# A nanobody against ribosomal protein uS15

The target was small ribosomal subunit protein uS15 from *Mesoplasma florum*.

Target sequence: MISKTRKAEIIKEFGGSEANTGLAEVQIALLTEDIANMTEHLKEHKKDVPTRRTLLKKVAQRRHLLDFLIKKDVNRYKEIIAKLGLRK

Starting nanobody, numbered sequentially along the chain: QVQLVESGGGLVQAGGSLRLSCAASGYTFSDFLYGWYRQAPGKERELVAGIFAFDGSTYYADSVKGRFTISRDNAKNTVYLQMNSLKPEDTAVYYCAAFDLSSKGLDYWGQGTQVTVSS

Predicted complex (target, then binder):
């Protein structure tokens, strides 16, 4: 899935340190990396039903966190969707 | 670009049925994954059923297996959720979502439709 090295890079980039794993932005970024990896996998393995199910669940988790950010701080929401290239 | 509009929600007695529709407008790709999700107050949005446009394969959460059926009408660009034998615990806002595998995994969501099952 995501390598330990890549995960630490994401946590540092979006959380300000490798130890800062609790921020919504960090969780959204980690989900986005997972979703991207599963999307690439499914382009070659379209019949992988377990991965399709997991992808759909993670997309909903990401949207839930984005909805949380909109309510808490719309500027943080705008920043993270721009940084990750996500839909409003 | 792509827009999803849910319809068919409402108030129904336990044991009753509803059919939800999710009409997609704009353009669609054969690589879409569609899902129906629900969110009750104070709970996380959960995946209820999914359908893959490529091969028509489906997924159902254990809580709805045998009662709900997801289907797709390619000509109308619409996804349906037939909900039978409804229970009060099925009460939630139901959301349709589409996930576009060919566009780097962009997700599209409808506005939601309320389903209320009274006992």
């Amino acid at each position: 899935m995501i390598s330990k090295t890549r995960k630490a890079e994401i946590i540092k980039e979006f959380g300000g340190s490798e130890a800062n794993t609790g921020l919504a932005e960090v969780q959204i970024a980690l989900l986005t990396e997972d979703i991207a990896n599963m999307t690439e996998h499914l382009k070659e393995h379209k019949k992988d039903v377990p991965t399709r199910r997991t992808l759909l669940k993670k997309v909903a988790q990401r949207r839930h966190l984005l909805d949380f950010l909109i309510k808490k701080d719309v500027n943080r929401y705008k920043e993270i969707i721009a940084k990750l290239g996500l839909r409003k | 670009q792509v827009q999803l509009v849910e319809s068919g929600g409402g108030l129904v007695q336990a044991g009753g049925s509803l059919r939800l529709s999710c009409a997609a407008s704009g353009y669609t790709f054969s690589d879409f994954l569609y899902g129906w999700y629900r969110q009750a107050p104070g709970k996380e949005r959960e995946l209820v059923a999914g359908i893959f446009a490529f091969d028509g394969s489906t997924y159902y959460a254990d809580s709805v297996k045998g009662r709900f059926t997801i289907s797709r009408d390619n000509a109308k660009n619409t996804v349906y959720l037939q909900m039978n034998s409804l229970k009060p615990e099925d009460t939630a806002v139901y959301y349709c979502a589409a996930f576009d595998l060919s566009s780097k995994g962009l997700d599209y969501w409808g506005q939601g439709t309320q389903v209320t099952v009274s006992s």

All structures and binding outcomes described here were computed, and none rests on an experimental measurement.

## Positions across the CDR loops

In step 1, the predicted binding verdict on Y34F was neutral. The binder's Y34, in CDR1, only grazed target L56, and phenylalanine did the same. Removing the hydroxyl group altered no contact, and the starting design remained the parent sequence.

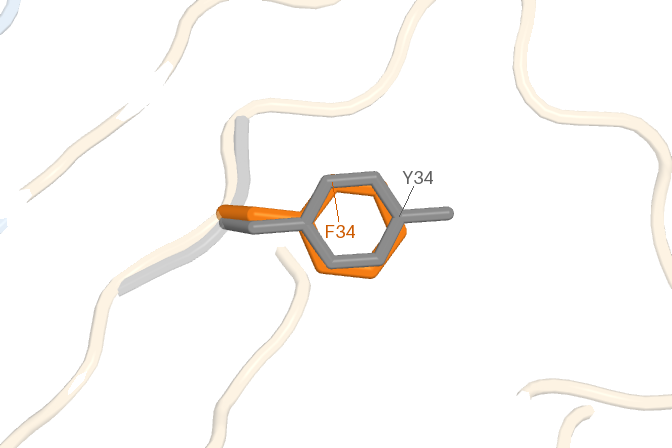
Y34F is shown with no target residue near enough to draw; in the close-ups, old side chains are gray, new ones orange and target residues blue. Throughout, dashed lines are the polar contacts of just the one model drawn; a bond that most other predictions lack is treated as absent in the text.

For the L101Q variant in step 2, predicted binding persisted essentially unchanged. In CDR3, L101 had packed against target T39 and L42, whereas the more polar glutamine only brushed T39. Binder L33 shifted from target R52 and L56 to L55, binder F52 reached target L56, and binder D31 lost its salt bridge to target K46. The new packing may have offset the losses. The mutation was not kept.

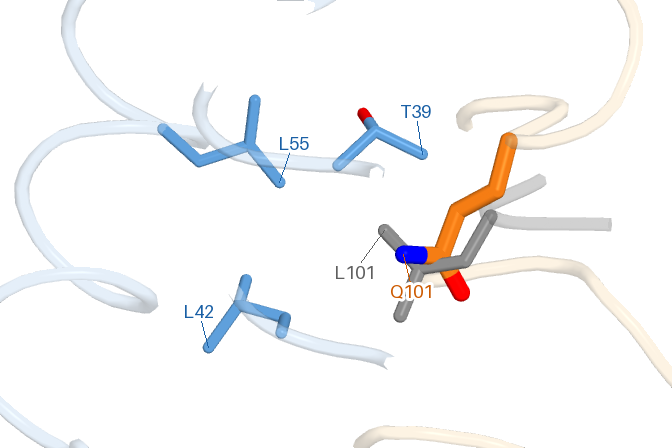
L101Q is shown with target T39, L42 and L55.

The F52D substitution in step 3 was neutral with respect to predicted affinity. The CDR2 phenylalanine had rested against target K46 and R52. Aspartate kept contact with R52 and formed a salt bridge to it, but left K46. The binder also lost D31's bridge to target K46 and L101's packing on target L42. A charge pair apparently made up for these contacts without surpassing them, and F52 stayed.

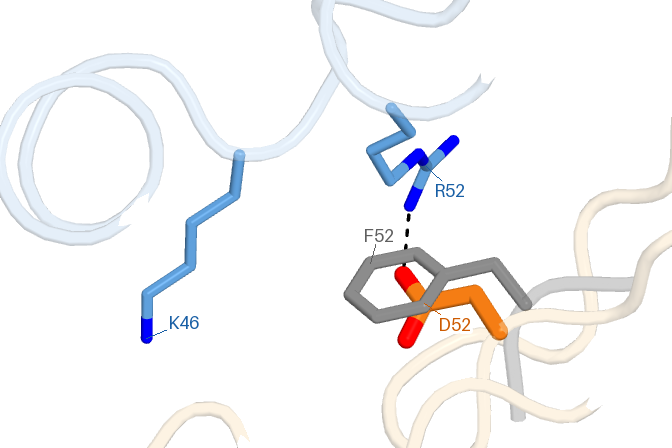
F52D is shown with target K46 and R52.

In the presence of L101P+D107A, in step 4, modelled binding appeared diminished. In CDR3, D107 had packed against target V59 and formed salt bridges with R62 and R63; the small, uncharged alanine barely reached V59 and R62. Proline replaced leucine's packing on target T39 and L42 with glancing contact at T39 and K43, and binder L33 left target L56. Either mutation could have contributed, and both were discarded.

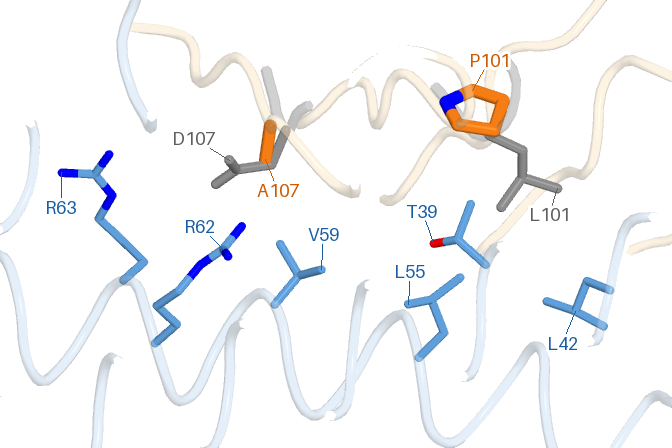
L101P+D107A is shown with target T39, L42, L55, V59, R62 and R63.

For D55N in step 5, the predicted verdict was favorable. The CDR2 aspartate had formed a salt bridge with target R52, while the similarly sized but neutral asparagine only skimmed target K46 and K47. These contacts did not explain the gain, although exposed salt bridges often contribute little because their charges must give up favorable interactions with water. This variant became the parent sequence.

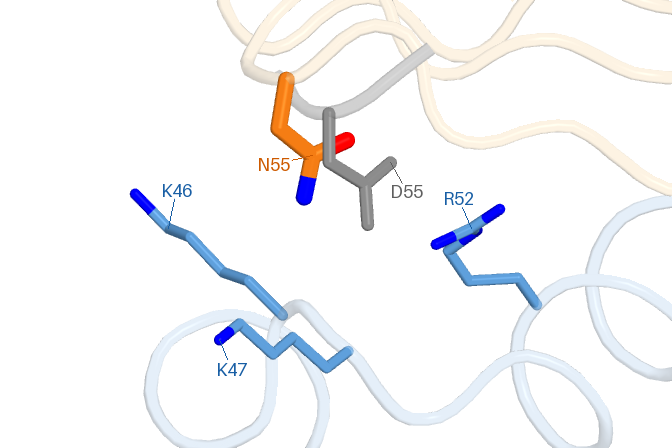
D55N is shown with target K46, K47 and R52.

## CDR3 and the target's helical face

For the L101A+D107I variant in step 6, predicted binding deteriorated sharply. The complex could not be modelled with confidence, so the new contacts were unknown. Alanine shortened the side chain that had met target T39 and L42, and isoleucine removed the charge that had paired with target R62 and R63. Losing both features plausibly left CDR3 poorly anchored, and the parent sequence was retained.

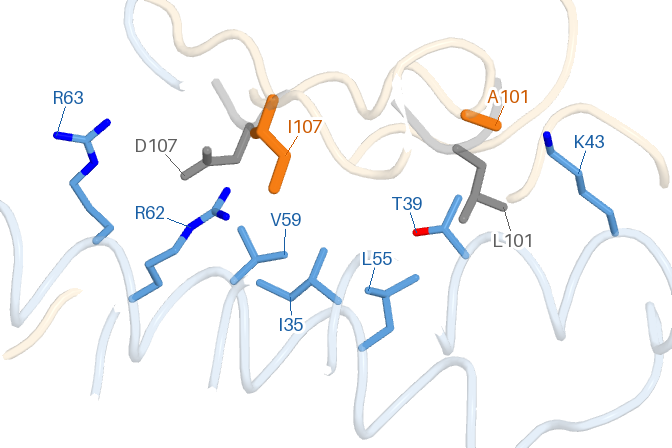
L101A+D107I is shown with target I35, T39, K43, L55, V59, R62 and R63.

The F99V+L106Y substitutions in step 7 enhanced predicted affinity. Binder F99 had packed against target I35, L55 and V59, and the smaller valine kept only V59. Tyrosine at 106 preserved leucine's packing on target R87 and added a hydrogen bond to the backbone of target G85, in the C-terminal tail. Binder K104 also settled against target A36. The gain may have come from the added bond or a resettled CDR3, but the mutations were not tested separately. Both entered the parent sequence.

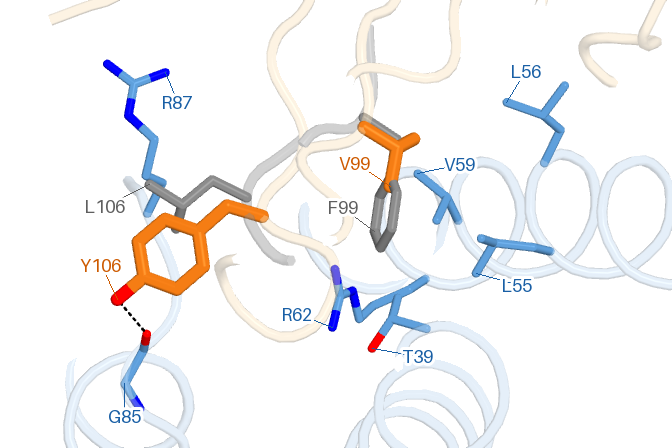
F99V+L106Y is shown with target T39, L55, L56, V59, R62, G85 and R87.

With K104N+D107K in step 8, modelled binding appeared greatly diminished, and no reliable bound arrangement emerged. Asparagine shortened the side chain that had lain against target A36. Lysine at 107 put a positive charge where aspartate had paired with target R62 and R63. Repulsion was a likely cause, though K104N could have contributed. Neither mutation was adopted.

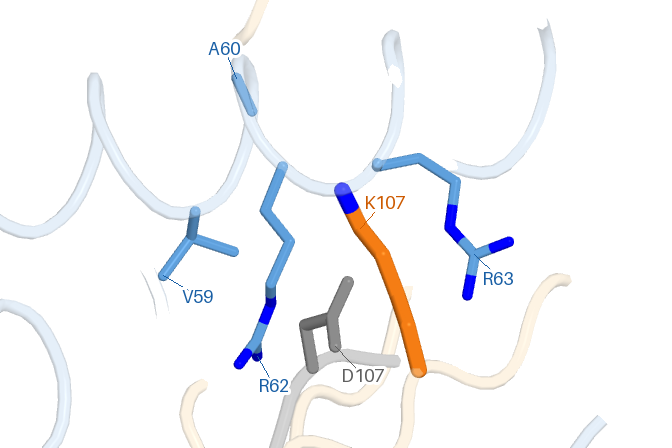
D107K is shown with target V59, A60, R62 and R63.

## CDR1, CDR2 and the surface around target L56

Step 9 introduced D31S, and the predicted verdict was neutral. Although this CDR1 aspartate had bridged to target K46 in the starting design, it made no persistent contact in the current parent sequence. Serine made none either, so the charge seemed dispensable. D31 was left in place.

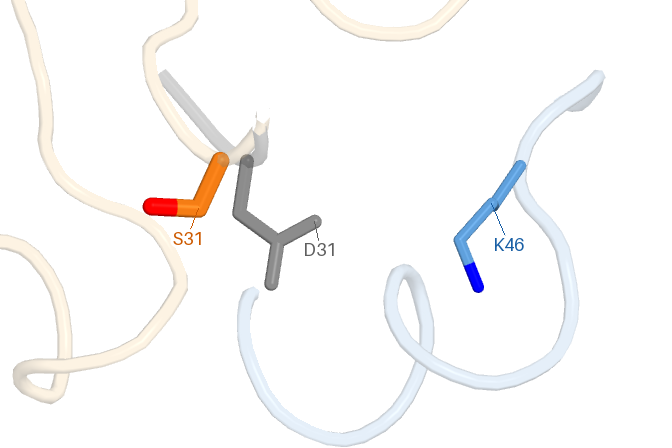
D31S is shown with target K46.

For the Y59M+S103L variant in step 10, predicted binding improved. In CDR2, Y59 had packed only against target R53, while methionine reached R52, R53 and L56. Its flexible, nonpolar chain could fit against both leucine and the hydrocarbon stems of arginines. The backbone of binder Y60 gained a hydrogen bond to target R53, and binder Y106 gained one to the backbone of target K88, although binder Y108 left target R87.

Neither serine nor leucine at CDR3 position 103 held a steady target contact. Methionine was therefore the likelier source of the gain, though it was not tested alone. Both mutations were carried forward.

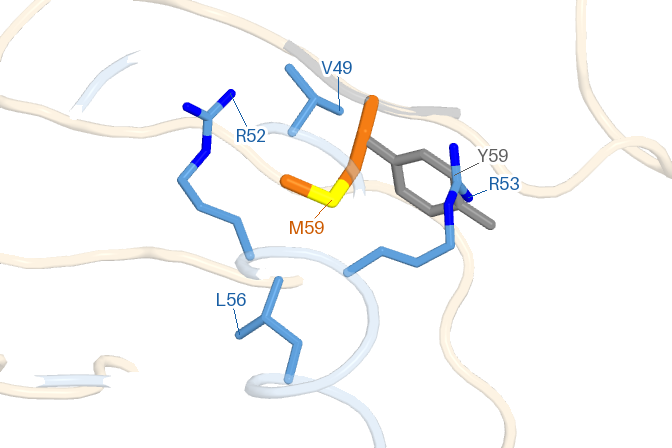
Y59M is shown with target V49, R52, R53 and L56.

The L33V+Y34F substitutions in step 11 reduced predicted affinity. In CDR1, L33 had spanned target R52 and L56, but the shorter valine reached only L56. Position 34 grazed target L56 with either ring. Because Y34F alone had been neutral in the starting design, the shortening at 33 was the more probable cause. The pair was rejected.

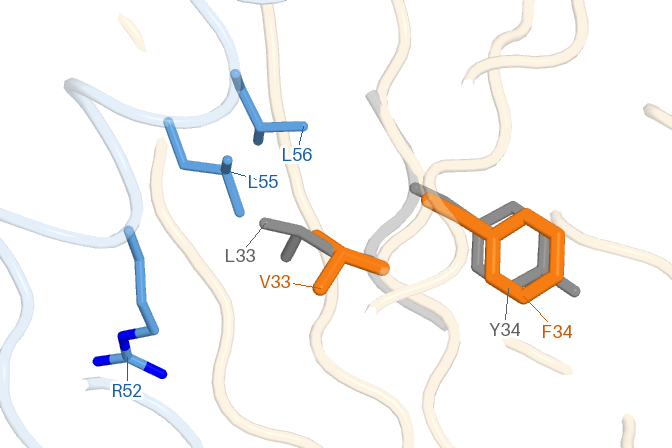
L33V+Y34F is shown with target R52, L55 and L56.

In the presence of L33S+Y106P, in step 12, modelled binding appeared severely diminished, with no trustworthy placement of the binder. Small, polar serine replaced the leucine that had covered target R52 and L56. Proline replaced a tyrosine that had lain along target L86, R87 and K88 and hydrogen-bonded to the K88 backbone. Lost packing at either site, or proline's constraint on CDR3, could have been responsible. Neither mutation was kept.

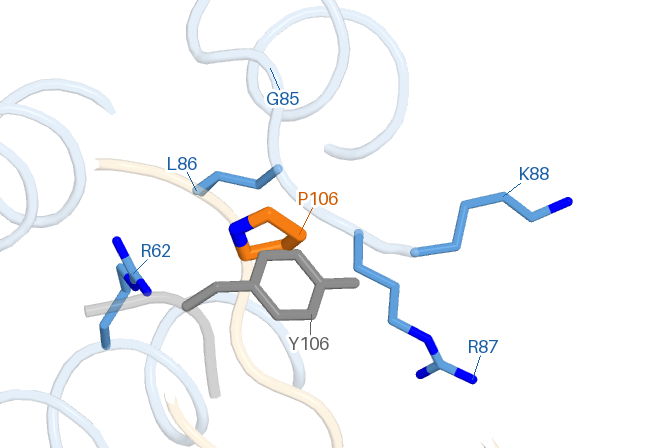
Y106P is shown with target R62, G85, L86, R87 and K88.

For G35D in step 13, the predicted verdict was strongly unfavorable. The binder's G35, at the end of CDR1, had lightly touched target L56, and the variant yielded no dependable model of the complex. Aspartate probably forced bulk and charge into a tight space beside a hydrophobic residue. Glycine was retained.

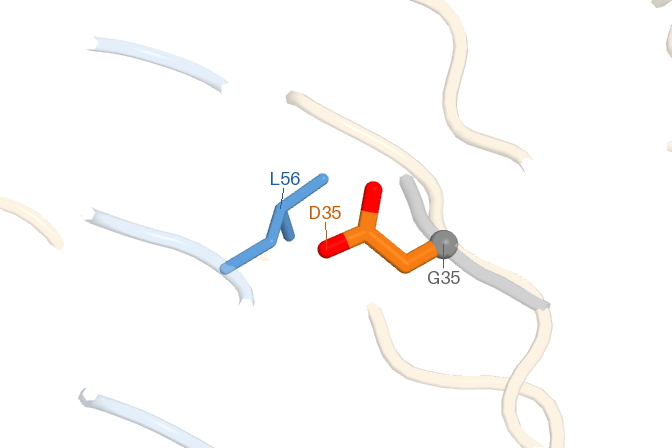
G35D is shown near target L56, with the variant laid onto the parent sequence's pose.

## CDR3 and CDR1 along the target's helices and tail

For the G105E+D107F variant in step 14, predicted binding deteriorated markedly. The backbone of binder G105 had hydrogen-bonded to target R62; glutamate instead packed against target A36. Phenylalanine at 107 packed against target I35, V59 and R62 but could not form aspartate's salt bridges.

In the framework, E44 gained contact with target H64, and W109 with target V59. In CDR3, V99 left target V59, and Y106 lost its packing on target L86 and its bond to K88. New packing apparently could not replace the polar interactions around R62, and both mutations were dropped.

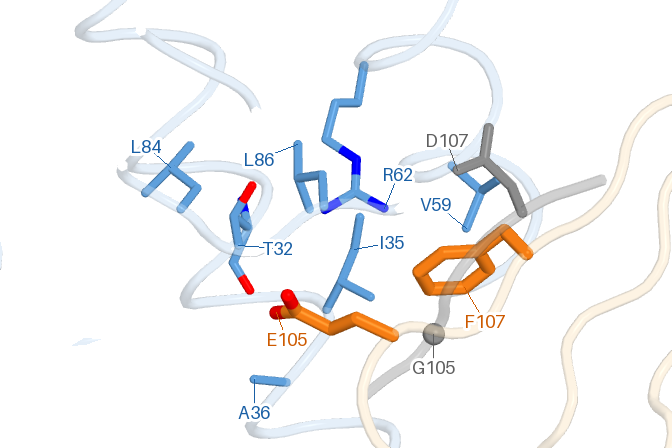
G105E+D107F is shown with target T32, I35, A36, V59, R62, L84 and L86.

The L33F substitution in step 15 greatly reduced predicted affinity. Phenylalanine kept leucine's contact with target L56 but lost R52, and binder L101 came away from target L42. These changes only partly explained so large a drop. Together with the valine and serine variants, the result suggested that the site needed leucine's size and shape as well as its hydrophobicity. L33 stayed.

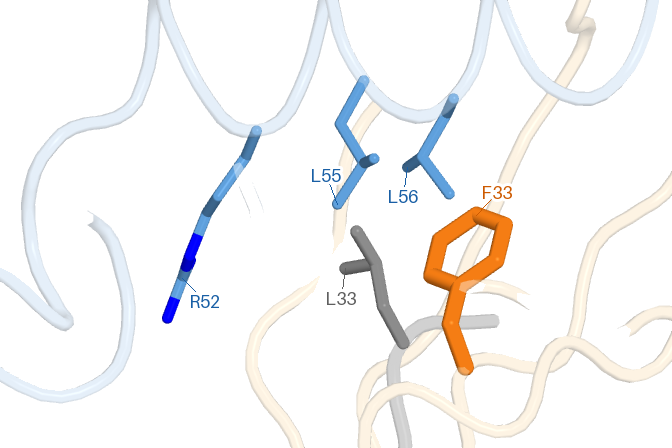
L33F is shown with target R52, L55 and L56.

With D107N in step 16, modelled binding appeared diminished. Asparagine still packed against target V59, but the salt bridges to R62 and R63 disappeared, as did binder Y106's bond to target K88. Framework gains did not compensate: E44 met target H64, R45 bridged to target D67, and W109 met target V59. Since asparagine nearly matches aspartate in shape, this single mutation pointed to the negative charge as the important feature. D107 was retained.

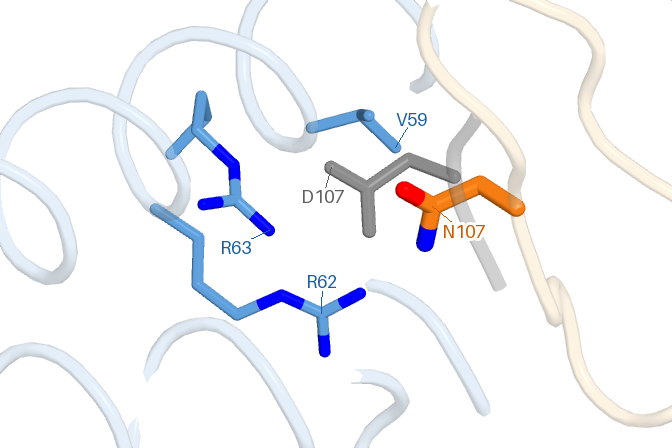
D107N is shown with target V59, R62 and R63.

For L103Q+Y106I in step 17, the predicted verdict was neutral. Position 103 had no lasting target contact with either side chain. Isoleucine at 106 kept the packing on target R87 but lost L86, K88 and the hydrogen bond, while binder Y108 regained R87. The tail thus seemed to accept more than one packing arrangement. The parent sequence was unchanged.

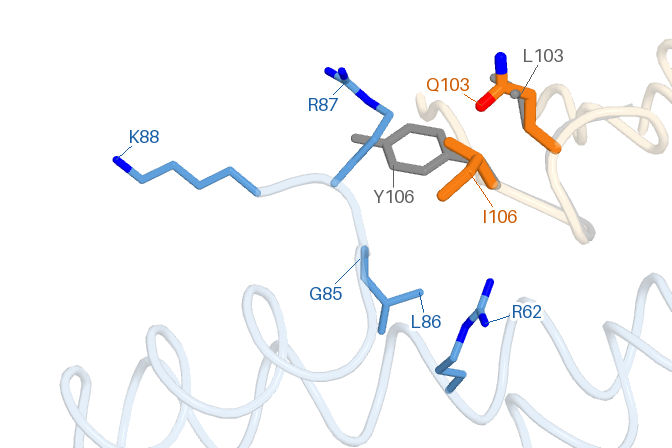
L103Q+Y106I is shown with target R62, G85, L86, R87 and K88.

## The assembled interface

The best design was the one reached in step 10, carrying D55N+Y59M+F99V+S103L+L106Y. Its interface was modelled with confidence, and it was predicted to bind far better than the starting nanobody.

Final sequence: QVQLVESGGGLVQAGGSLRLSCAASGYTFSDFLYGWYRQAPGKERELVAGIFAFNGSTMYADSVKGRFTISRDNAKNTVYLQMNSLKPEDTAVYYCAAVDLSLKGYDYWGQGTQVTVSS

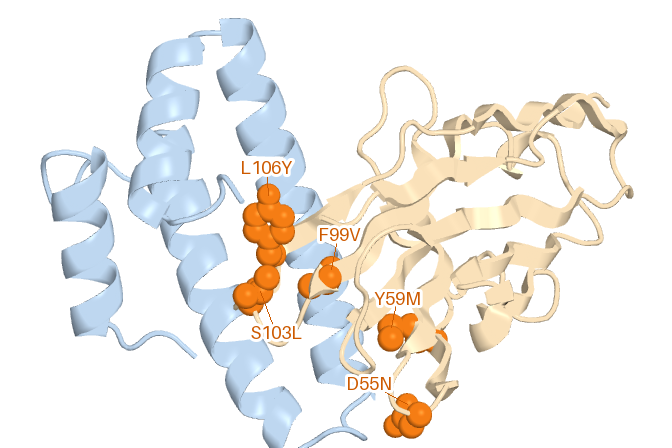
The final complex is shown with the target in pale blue, the binder in pale orange and side chains that differ from the start as orange spheres.

The predictions favored a binder that covered the helical surface around target L56 and V59 with closely fitting nonpolar side chains. The preferred set included leucine at binder position 33, methionine at 59 and valine at 99, with glycine leaving room at 35. Framework Y37, L47 and W109 extended this surface, though they were never varied. Beside target R62 and R63, the predictions favored aspartate at binder position 107, with the backbone of G105 also bonding to R62. Near target K46 and R52, by contrast, neutral asparagine was preferred at binder position 55.

At binder position 106, tyrosine or isoleucine suited the target's tail, and positions 31, 34, 52, 101 and 103 each tolerated some change. The predictions argued against a shorter or aromatic side chain at 33, aspartate at 35 and loss of the negative charge at 107. Proline at 101 or 106 also appeared only in variants predicted to bind worse, though always alongside another mutation.